# Mutating a nanobody against MAT1

The target is the CDK-activating kinase assembly factor MAT1 from an arthropod.

Target sequence: MDDQVCPKCKTTRYRNPSMKLMVNDCGHNLCDSCVELLFVKGSGSCPECQIPLRKVNFRVQLFDDALVDREVDIRRRILRDYNKKRDDFDSLRSYNDYLESIEDIIFNLCNDIDILDTNKRINDYKENKQG

Starting nanobody, numbered sequentially rather than by an antibody scheme: QVQLQESGGGLVQAGGSLRLSCAASGRTYSIGIMGWFRQAPGTEREFVAAIIWSIDKTYYADSVKGRFTISIDKAKNTVYLQMNSLKPEDTAVYYCAAMRNPYTPGGFQYWGQGTQVTVSS

The predicted pose of the binder on its target:
């Protein structure tokens, strides 16, 4: 948050306090001036990833909205593999431990914490659930 | 660390069809967007198509819109590019690419080795 810079013009909020960072479907930021310049005809390519984007889909980046989008994406992906139900467990405690491990994994991935260890936990789970 | 492996390239006559596949392995839970790029000899690598993993939203270069379809099999961690009505100008090496989630600065971070598509007249 505190070191955000426009990837096209390299302006920062320190240099331009009125700068608004905008975000689109790919998640990359552009300042409001660069959005106007690069998308003058209503569409254009993201300078970071080249994905074609529509100007109307840019919106001001809000901290809470970005965190919710990340968590939703990560949660959906994790739950595709972590799909056990209460009936798969002998006790409520073991089911709650399973749910807590899922939330620990999602928290770590959302916050870029312990990523190597967390990915190892996920891969180990996937390999063992083949039983 | 994510590994990408393309398959399905080959020789086809103009007007024909091919389906490319790209299997992702390794730390696949960090992938948020997958896509395809292509490069013909003497040209820069160009964007072809992309799909946002979580919501299946798709994007296409104007030159392929209406002819190519990107899709995903989330259970197999595999993205496909169905290429119809192929033209000689589609001849290129096609590269699978992936971008991580959570979002980070930079473009696509992971790339496959490429698969050759040749369209003869």
């Amino acid at each position: 948050m505190d070191d955000q810079v426009c990837p096209k013009c390299k302006t920062t909020r320190y240099r331009n306090p009125s700068m608004k960072l905008m975000v689109n479907d790919c998640g990359h930021n552009l300042c409001d001036s660069c959005v106007e310049l690069l998308f003058v005809k209503g569409s254009g390519s993201c300078p970071e990833c080249q994905i074609p984007l529509r100007k109307v889909n840019f919106r001001v980046q809000l901290f809470d909205d970005a965190l919710v989008d990340r968590e939703v994406d990560i949660r959906r992906r994790i739950l595709r593999d972590y799909n056990k139900k209460r009936d798969d467990f002998d006790s409520l405690r073991s089911y709650n431990d399973y749910l807590e491990s899922i939330e620990d994994i999602i928290f770590n991935l959302c916050n870029d914490i312990d990523i190597l260890d967390t990915n190892k936990r996920i891969n180990d789970y996937k390999e063992n659930k083949q039983g | 660390q994510v590994q990408l492996q393309e398959s399905g390239g080959g020789l086809v006559q103009a007007g024909g069809s091919l389906r490319l596949s790209c299997a992702a392995s390794g730390r696949t839970y960090s992938i948020g967007i997958m896509g395809w790029f292509r490069q013909a000899p003497g040209t820069e690598r160009e964007f072809v198509a992309a799909i946002i993993w979580s919501i299946d939203k798709t994007y296409y270069a104007d030159s392929v819109k209406g002819r190519f379809t990107i899709s995903i099999d989330k259970a197999k961690n595999t993205v496909y590019l169905q290429m119809n009505s192929l033209k000689p100008e589609d001849t290129a090496v096609y590269y699978c690419a992936a971008m991580r989630n959570p979002y980070t600065p930079g473009g696509f971070q992971y790339w496959g080795q490429g698969t050759q598509v040749t369209v003869s007249s």

All structures and effects described here come from computation, and none was measured in an experiment.

## Ala50→Arg/Tyr103→Pro

What happens with arginine in CDR2 and proline in CDR3? Computed binding goes down sharply from the starting design, our reference until something beats it. Ala50 sits against the target's Ile51, and Tyr103 grazes its Gly27, but the mutant cannot be placed reliably. A long, charged side chain may not fit beside Ile51, though the proline could also be responsible.

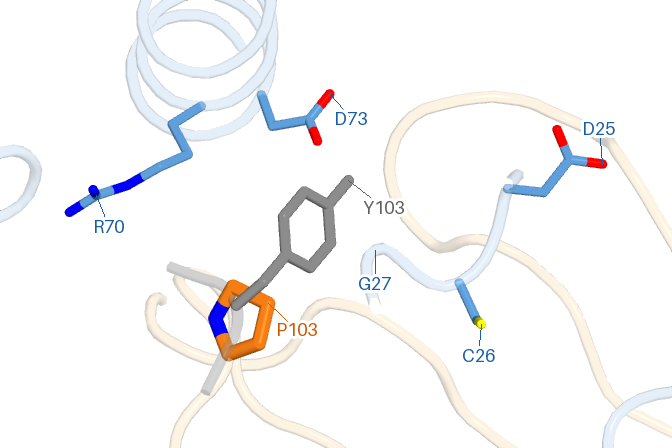
Tyr103→Pro overlaid on the reference pose near target Gly27 and Arg70, with the old side chain gray, the new one orange and target residues blue. Each close-up shows one of several predicted models, with close polar atoms joined by dashes; the text goes by what most predictions agree on, which may be fewer bonds.

## Pro102→Asp

How does an aspartate fare in CDR3? The predicted effect is strongly negative, and the pose becomes uncertain. Pro102 has no consistent target contact, so lost contacts do not explain this. Its rigid ring may help shape the loop.

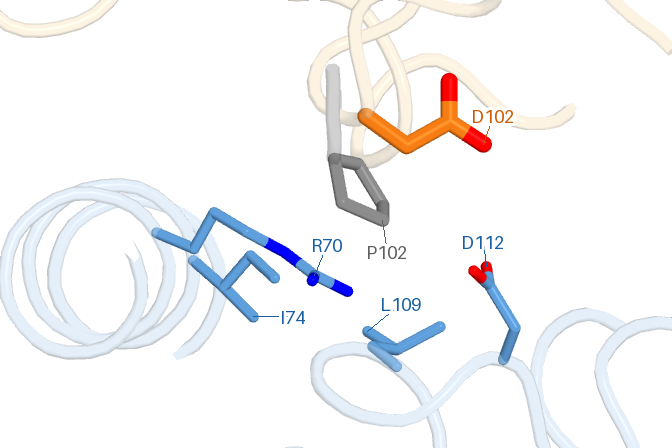
Pro102→Asp overlaid on the reference pose, with target Arg70, Ile74, Leu109 and Asp112.

## Ser54→Arg/Gly107→Asn

What if two small residues grow? The result is a far poorer predicted binder with no dependable pose. Ser54 in CDR2 only brushes the target's Asp73 and Arg76, while Gly107 in CDR3 hydrogen-bonds backbone to backbone with its Glu48. Such a close approach may leave little room for a side chain, but the two effects cannot be separated.

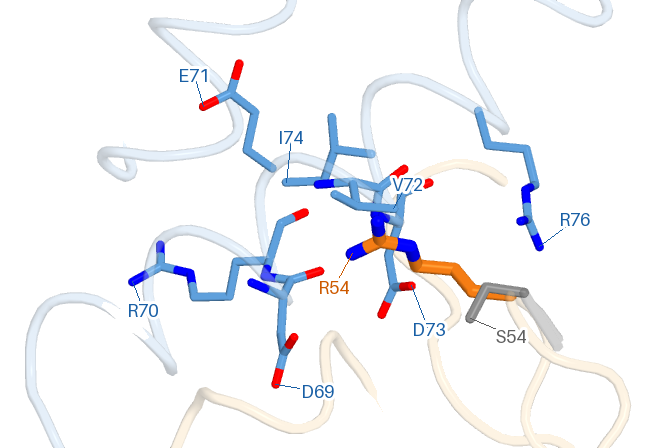
Ser54→Arg overlaid on the reference pose, with target residues including Asp73 and Arg76.

## Ile33→Leu/Pro105→Leu

Can leucine serve in both CDR1 and CDR3? The modelled interface deteriorates badly, leaving no trustworthy placement. Ile33 rests on the target's Cys26 and Ile51, whereas Pro105 hardly reaches its Glu48. Leucine is as hydrophobic as isoleucine but branches differently, which could spoil a close fit. Losing the proline may also loosen CDR3.

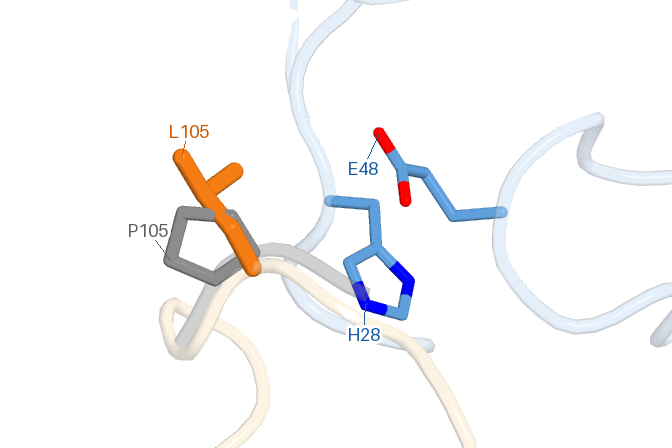
Pro105→Leu overlaid on the reference pose, with target His28 and Glu48.

## Thr104→Tyr

Does an aromatic ring suit this CDR3 position? The mutant is inferior by the score, and its pose is unresolved. Thr104 hydrogen-bonds to the target's His28 through its backbone, which tyrosine could do too in principle. The contacts give no clear cause.

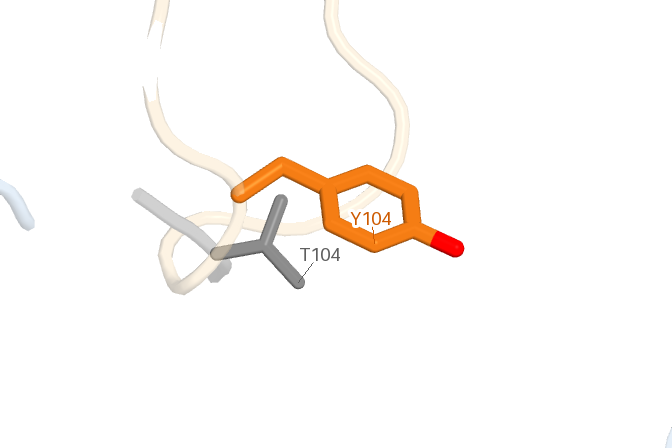
Thr104→Tyr overlaid on the reference pose, with no target residue near enough to draw.

## Ile31→Tyr

What about a tyrosine in CDR1? Computed binding goes down. The backbone of Ile31 hydrogen-bonds to Arg77 on a target helix, and with tyrosine no convincing pose emerges. The bulky ring may make that backbone harder to position.

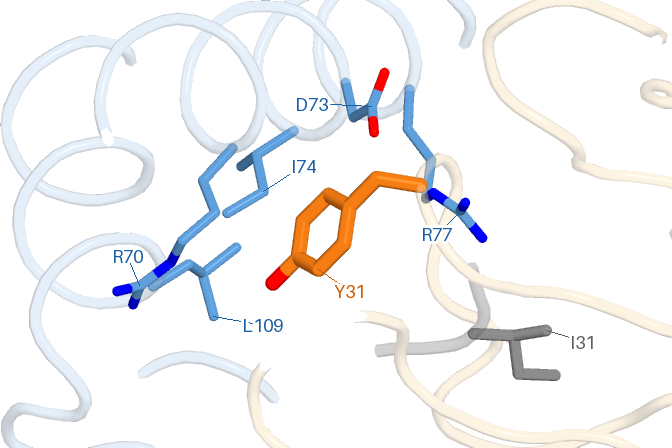
Ile31→Tyr overlaid on the reference pose, with target Arg70, Asp73, Ile74, Arg77 and Leu109.

## Arg27→Lys/Tyr103→Phe

What do conservative mutations in CDR1 and CDR3 do? The predicted effect is about neutral. Arg27 has no regular partner, while Lys27 lies against the target's Asp112 and Ile115. Phe103 settles onto the target's Gly27, which the tyrosine only grazes. These extra contacts bring no clear gain, and the reference stays.

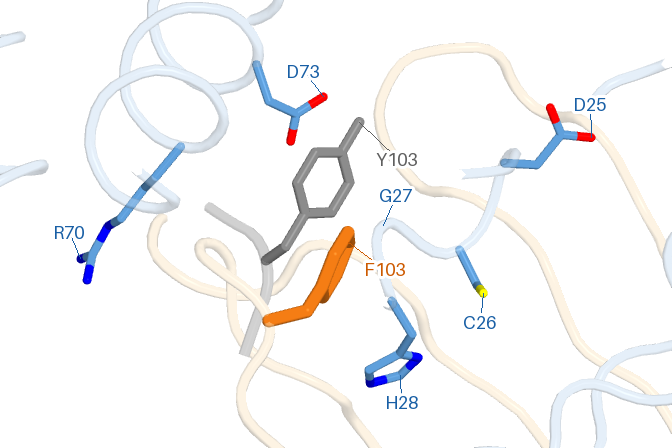
Tyr103→Phe with the target's Asp25 to His28 stretch, Arg70 and Asp73.

## Gly26→Val/Tyr59→Arg

How does valine in CDR1 combine with arginine in CDR2? The pair makes a poorer predicted binder, with an uncertain pose. The nanobody's Gly26 has no lasting contact, but Tyr59 hydrogen-bonds to the target's Asp25 and lies against Asp25, Ile51 and Pro52. Arginine could pair with the acid yet may replace the ring's packing poorly. The valine may contribute too.

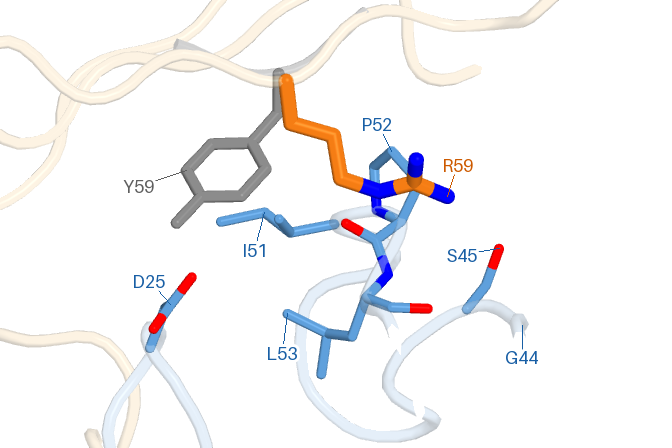
Tyr59→Arg overlaid on the reference pose, with target residues including Asp25, Ile51 and Pro52.

## Lys57→Glu/Gly107→Ser

What follows from a charge reversal in CDR2 and a serine in CDR3? Computed binding goes down steeply, and no reliable pose remains. Lys57 forms a salt bridge with the target's Asp25, which glutamate would be expected to repel. Serine also replaces the glycine whose backbone meets the target's Glu48, so either mutation could do the damage.

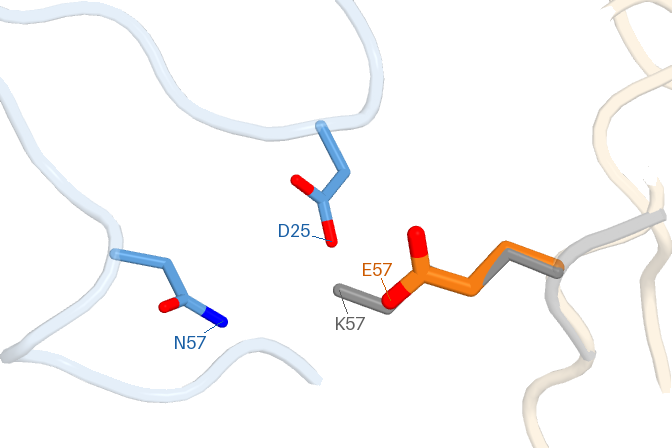
Lys57→Glu overlaid on the reference pose, with target Asp25 and Asn57.

## Tyr29→Ser/Asn101→Leu

What if CDR1 loses a ring and CDR3 gains a leucine? The design is about level by the score. Tyr29 and Asn101 only skim the target's Arg77 and Arg70, respectively. In a shifted pose, both replacements skim its Asp112, and the nanobody's Tyr103 leans on target Ala66. Light contacts are exchanged, and neither mutation is kept.

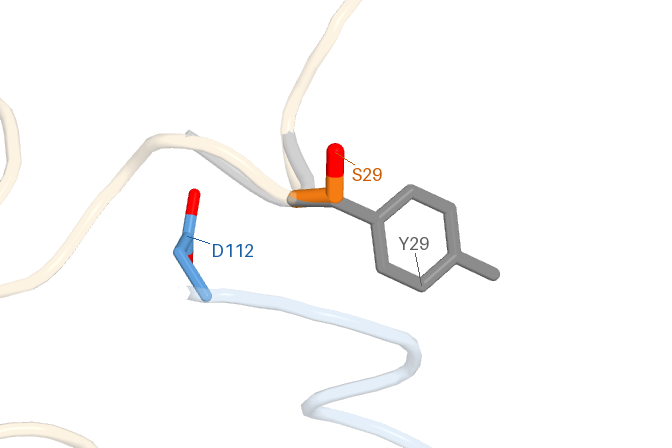
Tyr29→Ser with target Asp112, the old binder overlaid on the new pose.

## Phe108→Trp

Does a larger ring suit this CDR3 position? The modelled interface improves. Phe108 sits against the target's Cys49 and Ile51. Tryptophan preserves that packing and adds a hydrogen bond to the Cys49 backbone. Its ring carries an NH donor that phenylalanine lacks, a likely source of the gain. This design becomes the reference.

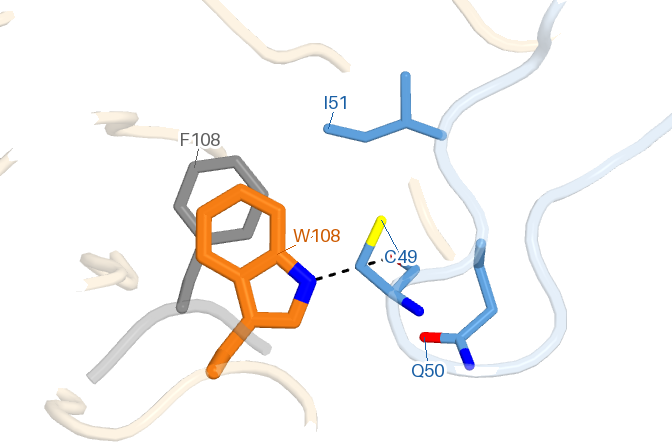
Phe108→Trp with target Cys49, Gln50 and Ile51.

## Tyr29→Ile/Ile31→Thr

How does CDR1 respond to this pair? Computed binding is essentially unchanged. In the new reference, Tyr29 lies against the target's Leu109 and Ile122, and both it and Ile31 make backbone hydrogen bonds to Arg77. After a shift in pose, Ile29 has no stable partner, while Thr31 hydrogen-bonds to Arg70 and touches Leu109.

The nanobody's Ser30, Ile55 and Tyr103 also pick up packing on target Ile115, Arg77 and Gly27, respectively. Gains seem to offset losses, and the reference stands.

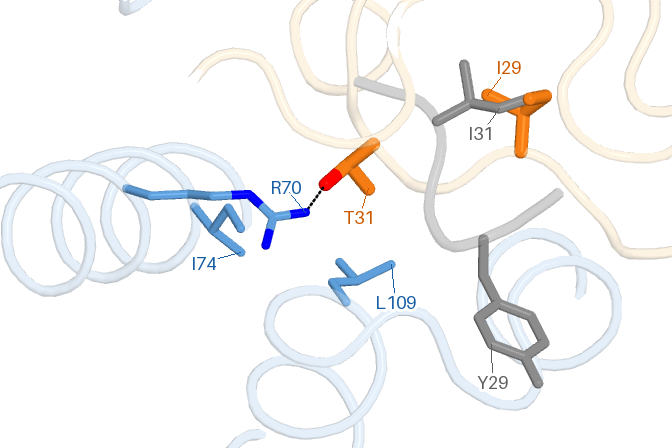
Tyr29→Ile/Ile31→Thr with target Arg70, Ile74 and Leu109, the old binder overlaid on the new pose.

## Ile33→Val

Does one methyl group matter in CDR1? The mutant is far inferior by the score and cannot be placed with confidence. Ile33 nestles against the target's Cys26 and Ile51, and the shorter valine may leave a gap. Together with the earlier leucine pair, this suggests a site that reads shape as well as hydrophobicity.

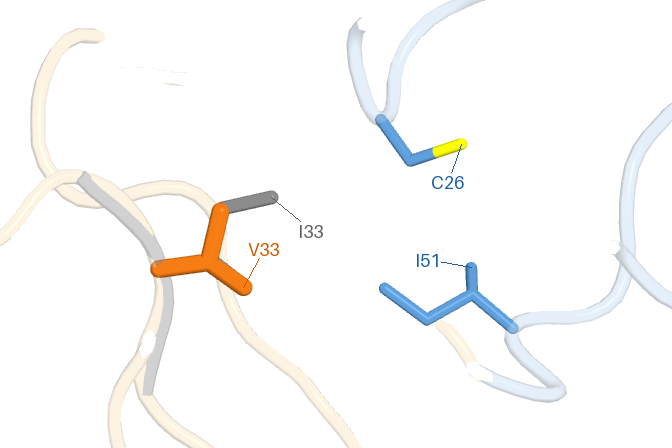
Ile33→Val overlaid on the reference pose, with target Cys26 and Ile51.

## Tyr29→His

Can histidine stand in for this CDR1 tyrosine? The predicted effect is negative. The pose shifts, and His29 rests on the target's Ile115, giving up the bond to Arg77 and the packing on Leu109 and Ile122. Serine and isoleucine were tolerated here alongside other mutations, so tyrosine is not indispensable. This time, perhaps, nothing makes up for its loss.

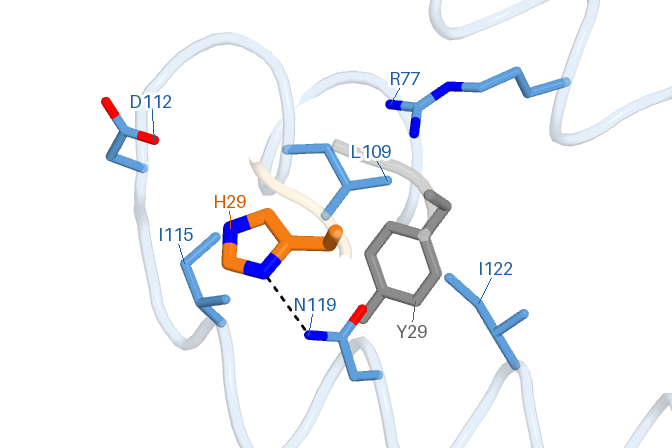
Tyr29→His with target residues including Arg77, Leu109, Ile115 and Ile122.

## Arg27→Asn/Tyr103→Arg

What if CDR1 gives up an arginine and CDR3 acquires one? Computed binding goes up substantially. In the reference, Arg27 forms a salt bridge with the target's Asp112 and touches Ile115. Asn27 keeps the Ile115 contact and hydrogen-bonds to both Asp112 and the Leu109 backbone. The nanobody's Gln1 gains a backbone bond to Asp112 too.

Meanwhile, Arg103 trades tyrosine's packing on target Ala66 for a salt bridge with Asp69. A compact amide and a long, positive side chain both seem well matched to their partners, though neither can claim the gain alone. Both join Trp108 in the new reference.

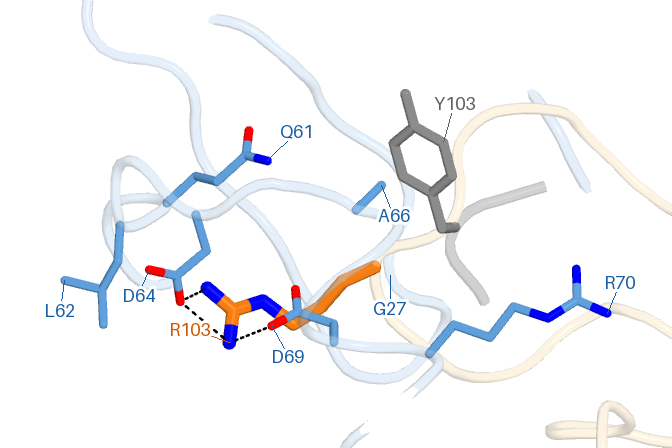
Tyr103→Arg with target residues including Asp64, Ala66, Asp69 and Arg70.

## Asn101→His

How does histidine do at this CDR3 position? The modelled interface holds about steady. Asn101 now touches the target's Arg70 and hydrogen-bonds to Asp73, whereas His101 lies against Asp69 and Arg70 without that bond. The nanobody's Lys57 gains packing on target Asp25, but Gln1 loses its bond to Asp112. The exchange looks even, and asparagine stays.

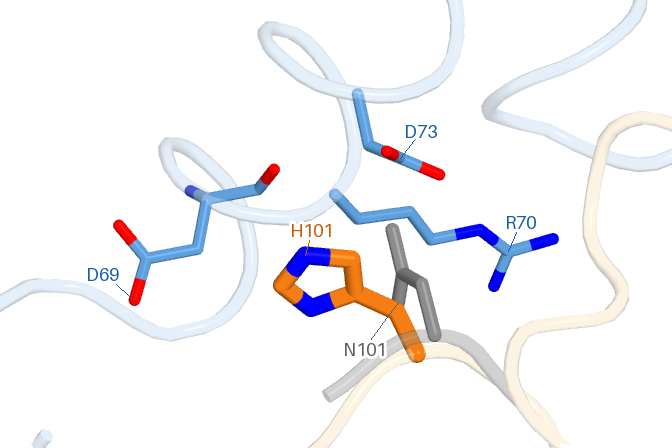
Asn101→His with target Asp69, Arg70 and Asp73.

## Ile52→Tyr/Pro105→Leu

What comes of tyrosine in CDR2 with leucine in CDR3? This is a poorer predicted binder. Like Ile52, Tyr52 touches the target's Asp25, and it adds a bond to that residue's backbone. Leu105 brushes target His28, where proline has no persistent contact, and the nanobody's Ser54 bonds to target Asp73.

However, Ile33 loses its packing on target Cys26, and Arg103 loses its salt bridge with Asp69. Those losses may outweigh the new hydrogen bonds.

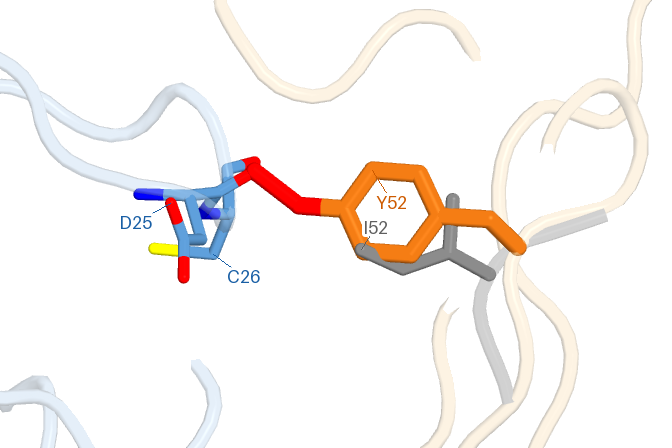
Ile52→Tyr with target Asp25 and Cys26.

## Ile31→Asp/Pro102→Arg

What do an acid in CDR1 and a base in CDR3 bring? Computed binding goes down. The pose shifts, and Asp31 lies against the target's Arg70 in place of Ile31's backbone bond to Arg77. Pro102 only grazes target Asp69 and Asp73, whereas Arg102 forms a salt bridge with Asp73, bonds to the Asp25 backbone and touches Cys26. The backbones of Arg103 and Thr104 gain bonds to target Cys26 and His28.

Elsewhere, the nanobody's Gln1, Gly26 and Asn27 lose their bonds to target Asp112, Asn119 and Leu109, respectively. CDR3 appears to gain at the expense of CDR1, and the reference is retained.

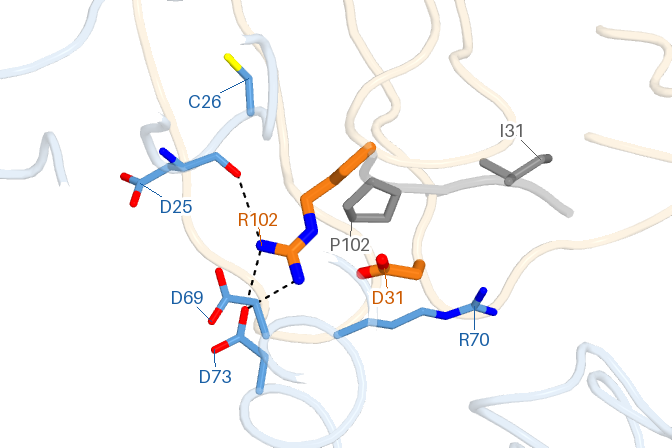
Ile31→Asp/Pro102→Arg with target Asp25, Cys26, Asp69, Arg70 and Asp73, the old binder overlaid on the new pose.

## What the predictions favor against MAT1

The best design carries Arg27→Asn/Tyr103→Arg/Phe108→Trp. It is a far better predicted binder than the start, although its modelled interface is only moderately certain.

Final sequence: QVQLQESGGGLVQAGGSLRLSCAASGNTYSIGIMGWFRQAPGTEREFVAAIIWSIDKTYYADSVKGRFTISIDKAKNTVYLQMNSLKPEDTAVYYCAAMRNPRTPGGWQYWGQGTQVTVSS

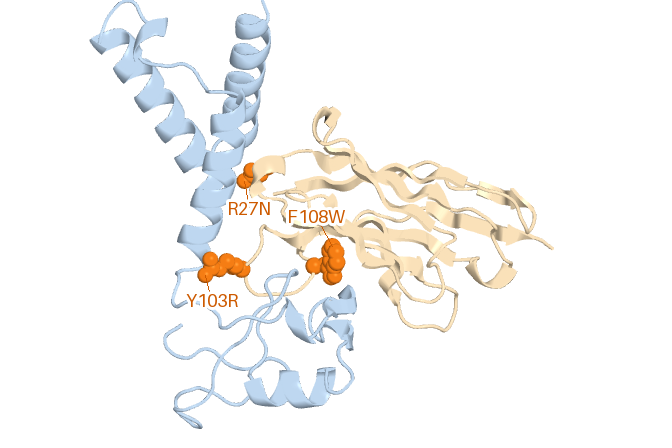
The final complex, with the target pale blue, the nanobody pale orange and side chains that differ from the start as orange spheres.

Around the target's Cys26, Cys49 and Ile51, the predictions favor closely fitting hydrophobic side chains. The nanobody's Ile33, Phe47, Ala50, Tyr59 and Met99 cover this region, along with Trp108, whose ring also offers a hydrogen bond. The target's Asp25 is met by the positive Lys57 and the hydroxyl of Tyr59.

On the target's helices, the favored design pairs Arg103 with Asp69 and Asn101 with Asp73. CDR1 offers backbone bonds to Arg77, Tyr29 covers Leu109 and Ile122, and the short, polar Asn27 bonds to Leu109 and Asp112.

The predictions argue against valine at nanobody position 33, tyrosine at 31 or 104, histidine at 29 and aspartate at 102. With less certainty, since the mutations came in pairs, they favor keeping Gly107 and Pro105 and avoiding an acid opposite target Asp25. They also caution against adding contacts in one loop while dislodging those of another.